# Shaping a helical minibinder against L-threonylcarbamoyladenylate synthase

A protein surface that mixes charged side chains, hydrophobic groups and exposed backbone poses an awkward problem: a binder must shed water to pack against it, yet compensate the polar groups it buries. Here that surface belongs to L-threonylcarbamoyladenylate synthase from an unclassified Candidatus Saccharibacteria organism, and the binder has 65 residues. Every structure and binding outcome below comes from computation, not measurement.

Target sequence: MNDAFTEITDALVNKGIAVVRTDTIYGIIALASRQRAVEKVYAAKRRDPSKQCIILIPGSGSVREHSATIAKYSAPDQPPTSIIVPATNEHEWLLRGGNTIAYRVVRDEFLKKVVQAVGPVIAPSANPEGLPPARTIEEAKAYFGDMVDAYIDGGEVPTDVQASRIIEVHPDGSVTVIRS

Starting binder: DDDDDDDGGTPERRFRRALRRLRRRFRTLLRIYRRNPGQRRAIRRIFERTIEEERRRYEEEVDNQ

Modelled complex:
Amino acid sequence: MNDAFTEITDALVNKGIAVVRTDTIYGIIALASRQRAVEKVYAAKRRDPSKQCIILIPGSGSVREHSATIAKYSAPDQPPTSIIVPATNEHEWLLRGGNTIAYRVVRDEFLKKVVQAVGPVIAPSANPEGLPPARTIEEAKAYFGDMVDAYIDGGEVPTDVQASRIIEVHPDGSVTVIRS
Amino acid sequence: DDDDDDDGGTPERRFRRALRRLRRRFRTLLRIYRRNPGQRRAIRRIFERTIEEERRRYEEEVDNQ
């Protein structure tokens, strides 16, 4: 546990990108505040540069302008949910030309401590674009090889586990379900 | 994970389209790792598993019609 914490925080702070199991599936992650690290994730995934990534935060208070909305849809009795809200002052390398942004509150205790210590991270699924998400760290290594600075083994994700639900909450409070 | 377009067409057409996309993407990945036999073998195993899962989804969809 402590060795994994040191390894992932060193990778995120000092090197660039990591693969770790999240509340749902494995993610390939970088500090949201570090443009070069974010771009390493896009390169590794071969991701469309216009597609945004979900940002993991340690709690709804991390996004002051939308804290009540994020708290409402992140309550423990909800499934893991990524919440799209109107952008305010986020970096352009996160917005990628868009006017909204997606947040998810981390529930996994290990990853929450990591994000509390180093800051919010982007966390798209651990797979090249259009391929299935890695279910094991071995599959993630097969996909990404030495492009990733740390691989944190969280075991096998069962075949029936899906990525998070995605909803959009509009300025008037109405909700659009993007992915259930 | 975000190429799940609203797909018109039959289950068979969607299945064949998914297979073509998967073959192209895995071929690209194998080309990237052309000098790493161990990694290429691991990628091929993921490809085989993925194709089998797509076939099962197709068969389940047909069985429910």
């Amino acid at each position: 546990m402590n060795d994994a914490f040191t390894e992932i925080t060193d990778a995120l702070v000092n090197k660039g990108i990591a693969v770790v199991r999240t509340d749902t599936i494995y993610g390939i992650i970088a500090l949201a505040s570090r443009q070069r690290a974010v771009e390493k994730v896009y390169a590794a995934k071969r991701r469309d540069p216009s597609k945004q990534c979900i940002i993991l935060i340690p709690g709804s208070g991390s996004v002051r302008e939308h804290s009540a909305t994020i708290a409402k849809y992140s309550a423990p009795d909800q499934p893991p949910t990524s919440i799209i809200v109107p952008a305010t002052n986020e970096h352009e390398w996160l917005l990628r030309g868009g006017n909204t942004i997606a947040y998810r509150v981390v529930r996994d205790e290990f990853l929450k401590k990591v994000v509390q210590a180093v800051g919010p991270v982007i966390a798209p699924s651990a797979n090249p674009e259009g391929l299935p998400p890695a279910r094991t760290i071995e599959e993630a290594k097969a996909y990404f090889g030495d492009m990733v600075d740390a691989y944190i083994d969280g075991g096998e994700v069962p075949t029936d586990v899906q990525a998070s639900r995605i909803i959009e909450v509009h300025p008037d409070g109405s909700v659009t379900v993007i992915r259930s | 994970d975000d190429d799940d377009d609203d797909d018109g067409g039959t289950p068979e057409r969607r299945f064949r389209r998914a297979l073509r996309r998967l073959r192209r993407r895995f071929r690209t990945l194998l080309r990237i790792y052309r000098r790493n036999p161990g990694q290429r073998r691991a990628i091929r195993r993921i490809f085989e598993r993925t194709i089998e899962e797509e076939r099962r989804r197709y068969e389940e969809e047909v069985d429910n019609q």

The starting design is the initial lead, and it has no reliably predicted position on the target. Each variant is built from the current lead and compared with it. All substitutions are in the binder.

## R25Y and F26L

Both positions lie in helix 1, with no contacts yet assignable. The variant is a predicted regression from the current lead. It trades away a charge and moves an aromatic ring along the helix, but its placement remains uncertain, so contacts cannot explain the result.

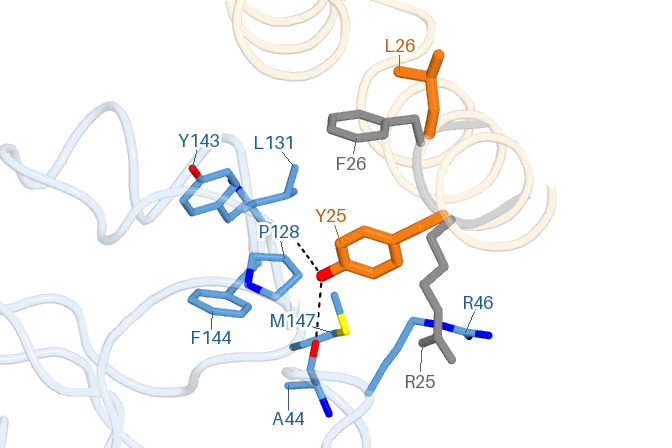
R25Y and F26L near target R46, L131 and Y143, with the old binder overlaid on the new pose, old side chains gray, new ones orange and target residues blue. In every panel, a dashed line is a polar contact in that particular model; the description keeps to bonds found in a majority of the models.

## D1N and R49H

D1 begins the N-terminal loop and R49 sits in helix 2, neither with a known partner. Carrying these substitutions, the binder is predicted to interact more weakly than the current lead. Again, no dependable pose emerges to interpret.

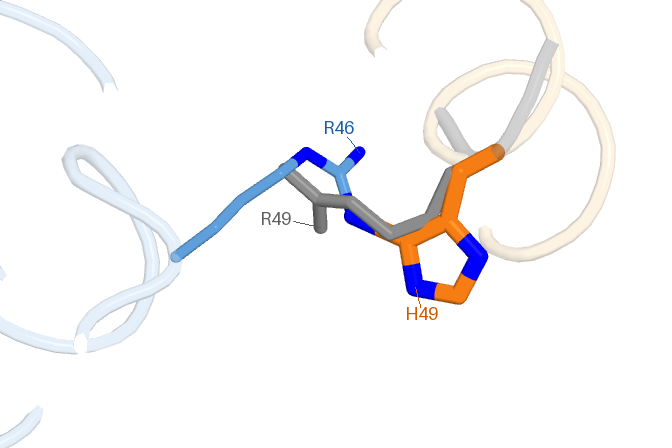
R49H near target R46, with the old binder overlaid on the new pose.

## D1Y and E53P

This variant changes the terminus and E53 in helix 2, both without assigned contacts. The calculations indicate that it disfavors complex formation, and placement stays unresolved. Proline lacks the backbone NH that a helix uses for hydrogen bonding and may disrupt helix 2, though D1Y could also contribute.

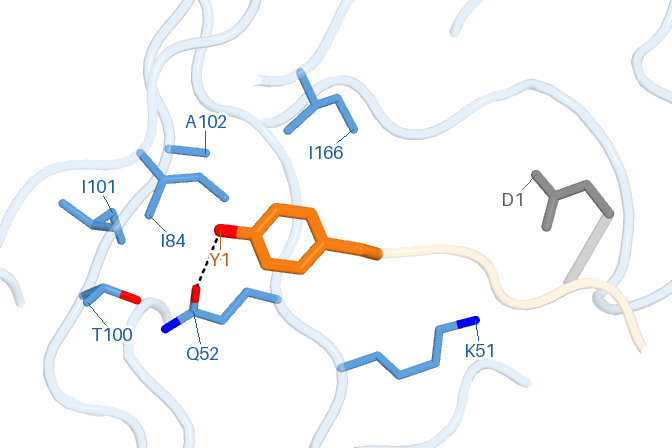
D1Y near target K51, I84 and I101, with the old binder overlaid on the new pose.

## I32F

I32, in helix 1, has no established partner. The predicted outcome is a gain, and this variant becomes the current lead. The binder now adopts a defined pose, with F32 grazing target R46 and M147. A broad ring may reach these long side chains better than isoleucine does, although such light contact explains little.

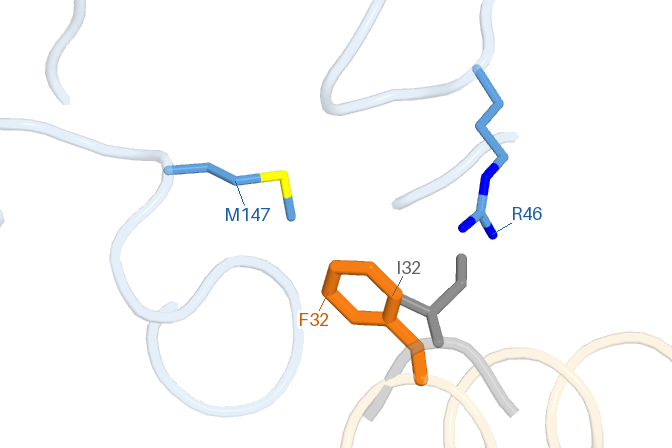
I32F beside target R46 and M147.

## F15Y and L29N

In helix 1, F15 makes no persistent target contact, while L29 packs against target Y143. Under this variant, interaction is predicted to be strongly favored, and both substitutions are carried forward.

Y15 stays out of the interface. N29 hydrogen-bonds to target R46 and packs against target L131, and binder F32 settles against that same arginine. Meanwhile, binder R25 leaves target L131, and binder Q39 loses its contacts with target A142 and the K141 backbone. Asparagine's carbonyl can accept a hydrogen bond from arginine, which leucine cannot do. That makes L29N the likelier cause, though the pair is not separated.

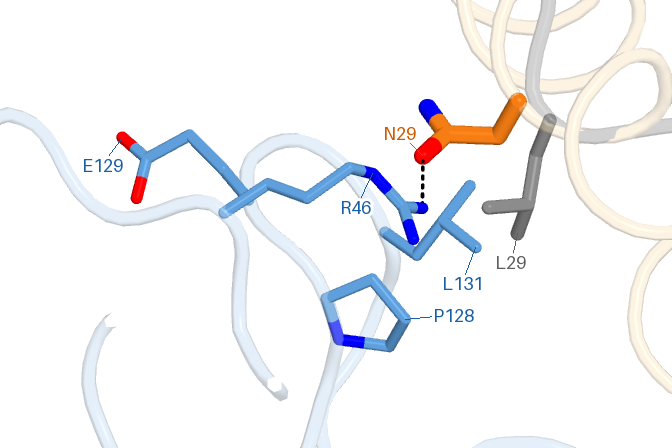
L29N among target R46, P128, E129 and L131, with the old binder overlaid on the new pose.

## F32I and Q39Y

F32 rests on target R46, and Q39, in helix 2, now hydrogen-bonds to the backbone of target A142. With both replaced, the modelled binder appears to underperform the current lead badly. Its defined pose disappears. Losing the ring, exchanging a slim amide for bulky tyrosine, or both could be responsible.

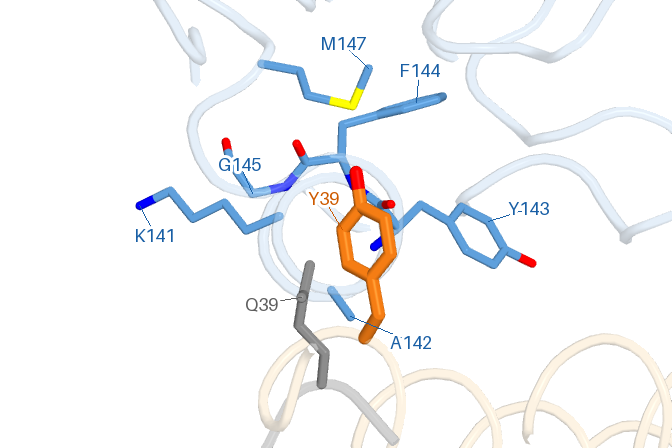
Q39Y near target K141, A142 and Y143, with the variant overlaid on the earlier pose.

## N29M

N29 hydrogen-bonds to target R46 and contacts target L131. This single substitution is a large predicted regression, leaving no reliable pose. Methionine is longer and a poor hydrogen-bond partner, which suggests that the position prefers a compact polar group. Leucine did support a pose here, so methionine's shape may matter alongside the missing bond.

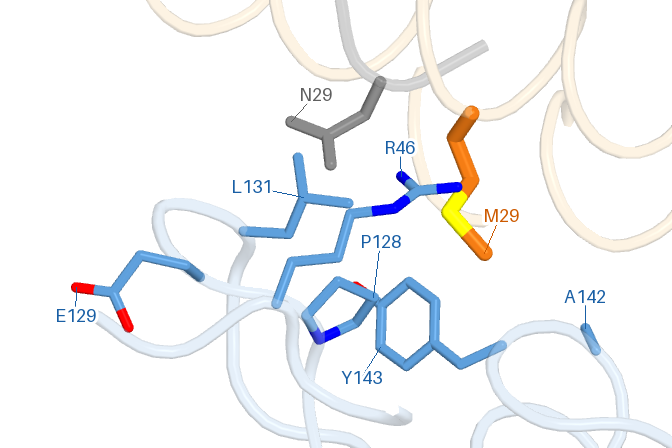
N29M near target R46, L131 and Y143.

## F32W and E53W

F32 packs against target R46, while E53 forms a salt bridge with target R135. Carrying two tryptophans, the binder forms a predicted interaction far weaker than the current lead's. It no longer docks consistently. W32 may be too large, and W53 cannot supply a negative charge, but their effects cannot be disentangled.

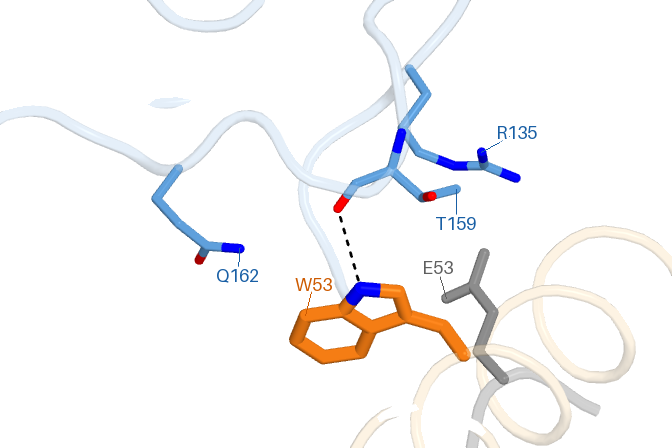
E53W near target R135, T159 and Q162.

## A42S

A42, in helix 2, only brushes target A142. The calculations indicate that serine is roughly neutral toward complex formation, and the lead is unchanged. S42 makes the same glancing contact, so its hydroxyl probably neither finds a partner nor gets in the way.

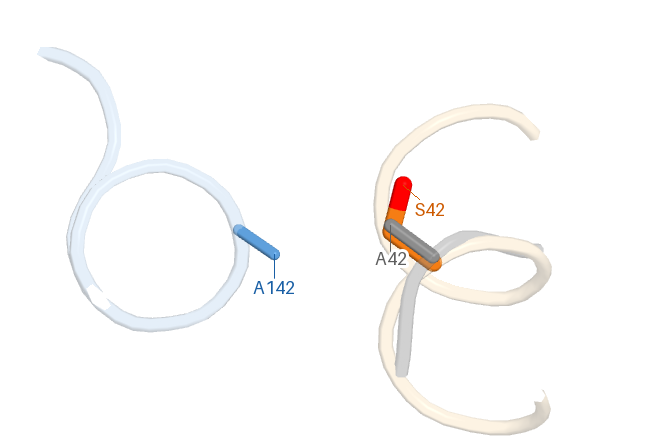
A42S beside target A142.

## F32Y and I46W

F32 lies against target R46, and binder I46, in helix 2, packs on target E139 and Y143. The predicted outcome is a heavy loss, with no trustworthy pose. Tryptophan could crowd a space that isoleucine already fills, although the added hydroxyl at position 32 may also cost something.

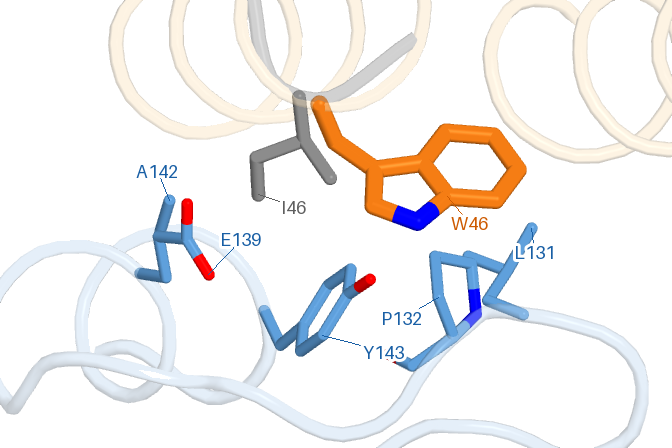
I46W near target P132, E139 and Y143, with the variant overlaid on the earlier pose.

## F26L and F32I

These helix 1 rings cover separate patches: F26 packs on target L131 and P132, and F32 on target R46. Under this variant, interaction is predicted to be strongly disfavored, and the binder's placement becomes uncertain. Both replacements remain hydrophobic, suggesting that ring size or flatness matters at one position or both.

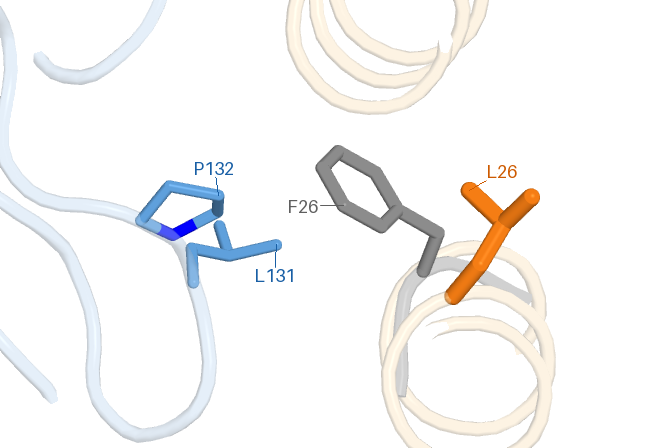
F26L beside target L131 and P132.

## Y33W

Y33, in helix 1, packs against target Y143 and hydrogen-bonds to its backbone. With tryptophan in place, the modelled binder appears to fall far short of the current lead.

W33 keeps both interactions and also reaches target F144 and M147. Binder F32 gains contact with target M147, and binder Q39 packs on target A142 and bonds to the K141 backbone. However, binder N29 loses its hydrogen bond to target R46. The larger ring may shift the binder enough to break that bond, so additional contacts need not mean a better fit.

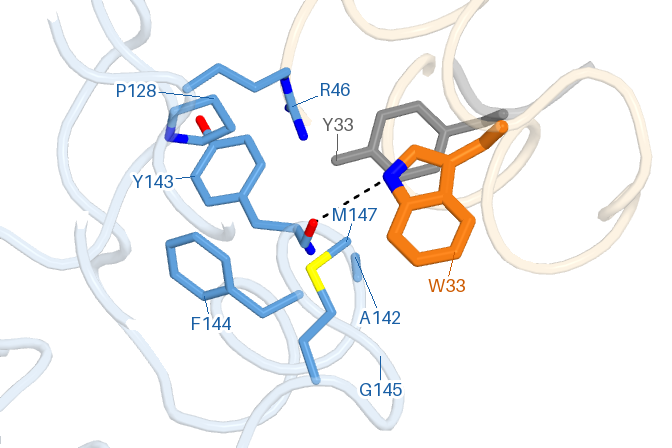
Y33W near target R46, Y143, F144 and M147.

## R25Q

R25, in helix 1, packs against target G130. The prediction is essentially no change, so the current lead stands. Q25 keeps the contact, suggesting that it needs no positive charge.

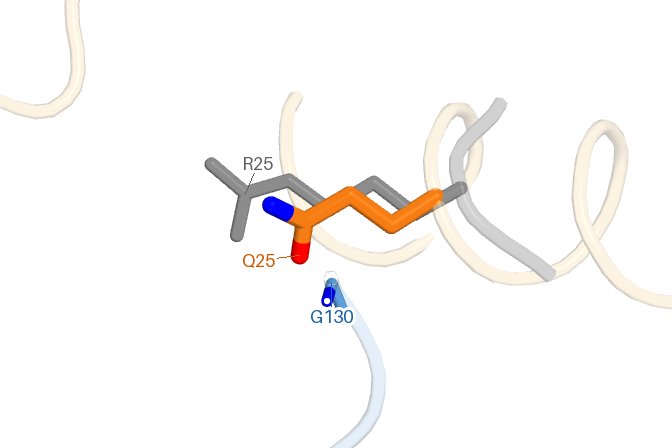
R25Q beside target G130.

## Q39N and R49Q

Q39 bonds to the backbone of target A142. R49 forms a salt bridge with target E139 and packs against target R135, despite their like charges. Carrying both substitutions, the binder is expected to interact much more weakly, and it has no settled pose. Asparagine may be too short to reach the backbone, while glutamine gives up the salt bridge. Any relief of charge repulsion seems insufficient to compensate.

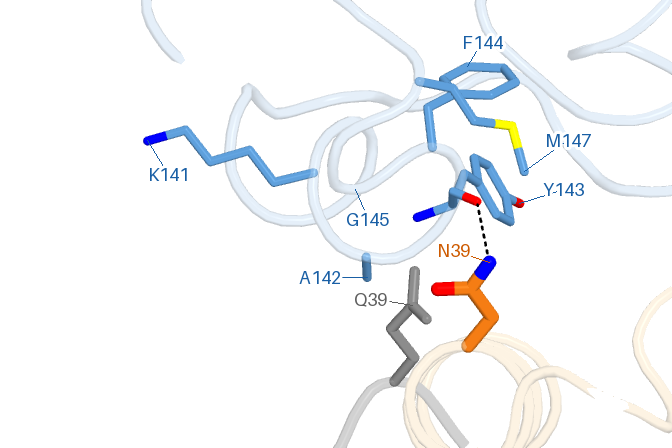
Q39N near target K141, A142 and Y143.

## A18K and N36S

A18, in helix 1, and N36, in the loop between the helices, have no lasting target contacts. The calculations indicate that this pair favors complex formation, and the variant becomes the current lead. Neither new residue makes steady contact either, so the interface does not explain the gain. An effect on the binder's own conformation is possible.

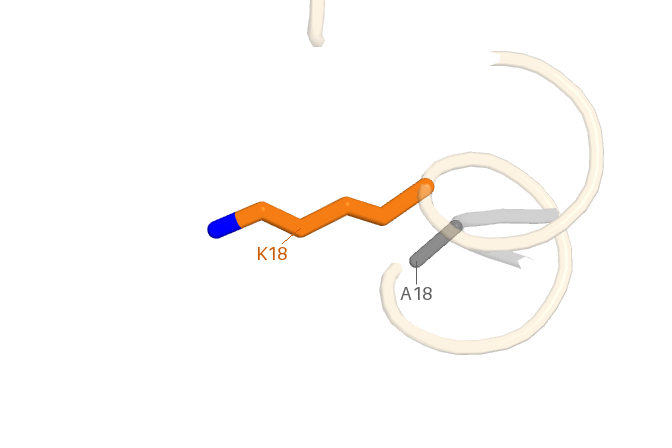
A18K, with no target residue close enough to be drawn.

## The resulting design

The best design overall carries F15Y, A18K, L29N, I32F and N36S. It is predicted to bind far better than the start, through a confidently modelled interface.

Final binder: DDDDDDDGGTPERRYRRKLRRLRRRFRTNLRFYRRSPGQRRAIRRIFERTIEEERRRYEEEVDNQ

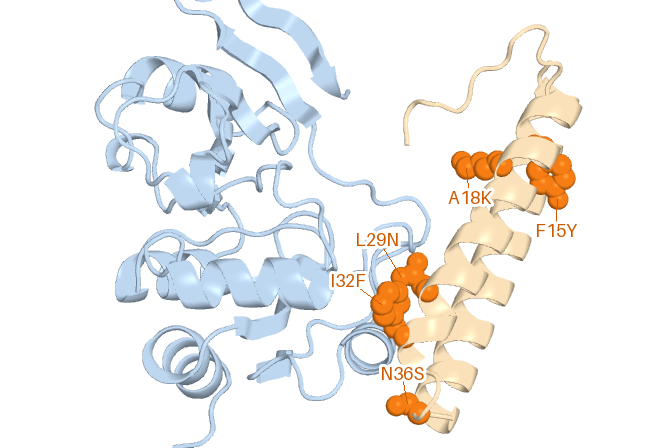
The final complex, with the target pale blue, the binder pale orange and side chains that differ from the start shown as orange spheres.

## What this target wants

On binder helix 1, the predictions favor a compact hydrogen-bond acceptor at 29 and phenylalanine at 32, both engaging target R46, plus tyrosine at 33 against target Y143. These three preferences have support from single substitutions. Binder F26 adds a flat hydrophobic face over target L131 and P132.

On helix 2, the favored design uses Q39 to reach the backbone of target A142. Binder I43 and I46 cover target Y143, and binder T50 meets target P132. Complementary charges complete the interface, pairing binder R49 with target E139 and binder E53 with target R135. The evidence for these positions, and for 26, comes only from paired substitutions or modelled contacts.

The predictions tolerate glutamine at 25 and serine at 42. They argue against methionine at 29 and tryptophan at 33 and, less conclusively, against removing the phenylalanine rings, enlarging 32 or 46, resizing 39 or giving up either salt bridge.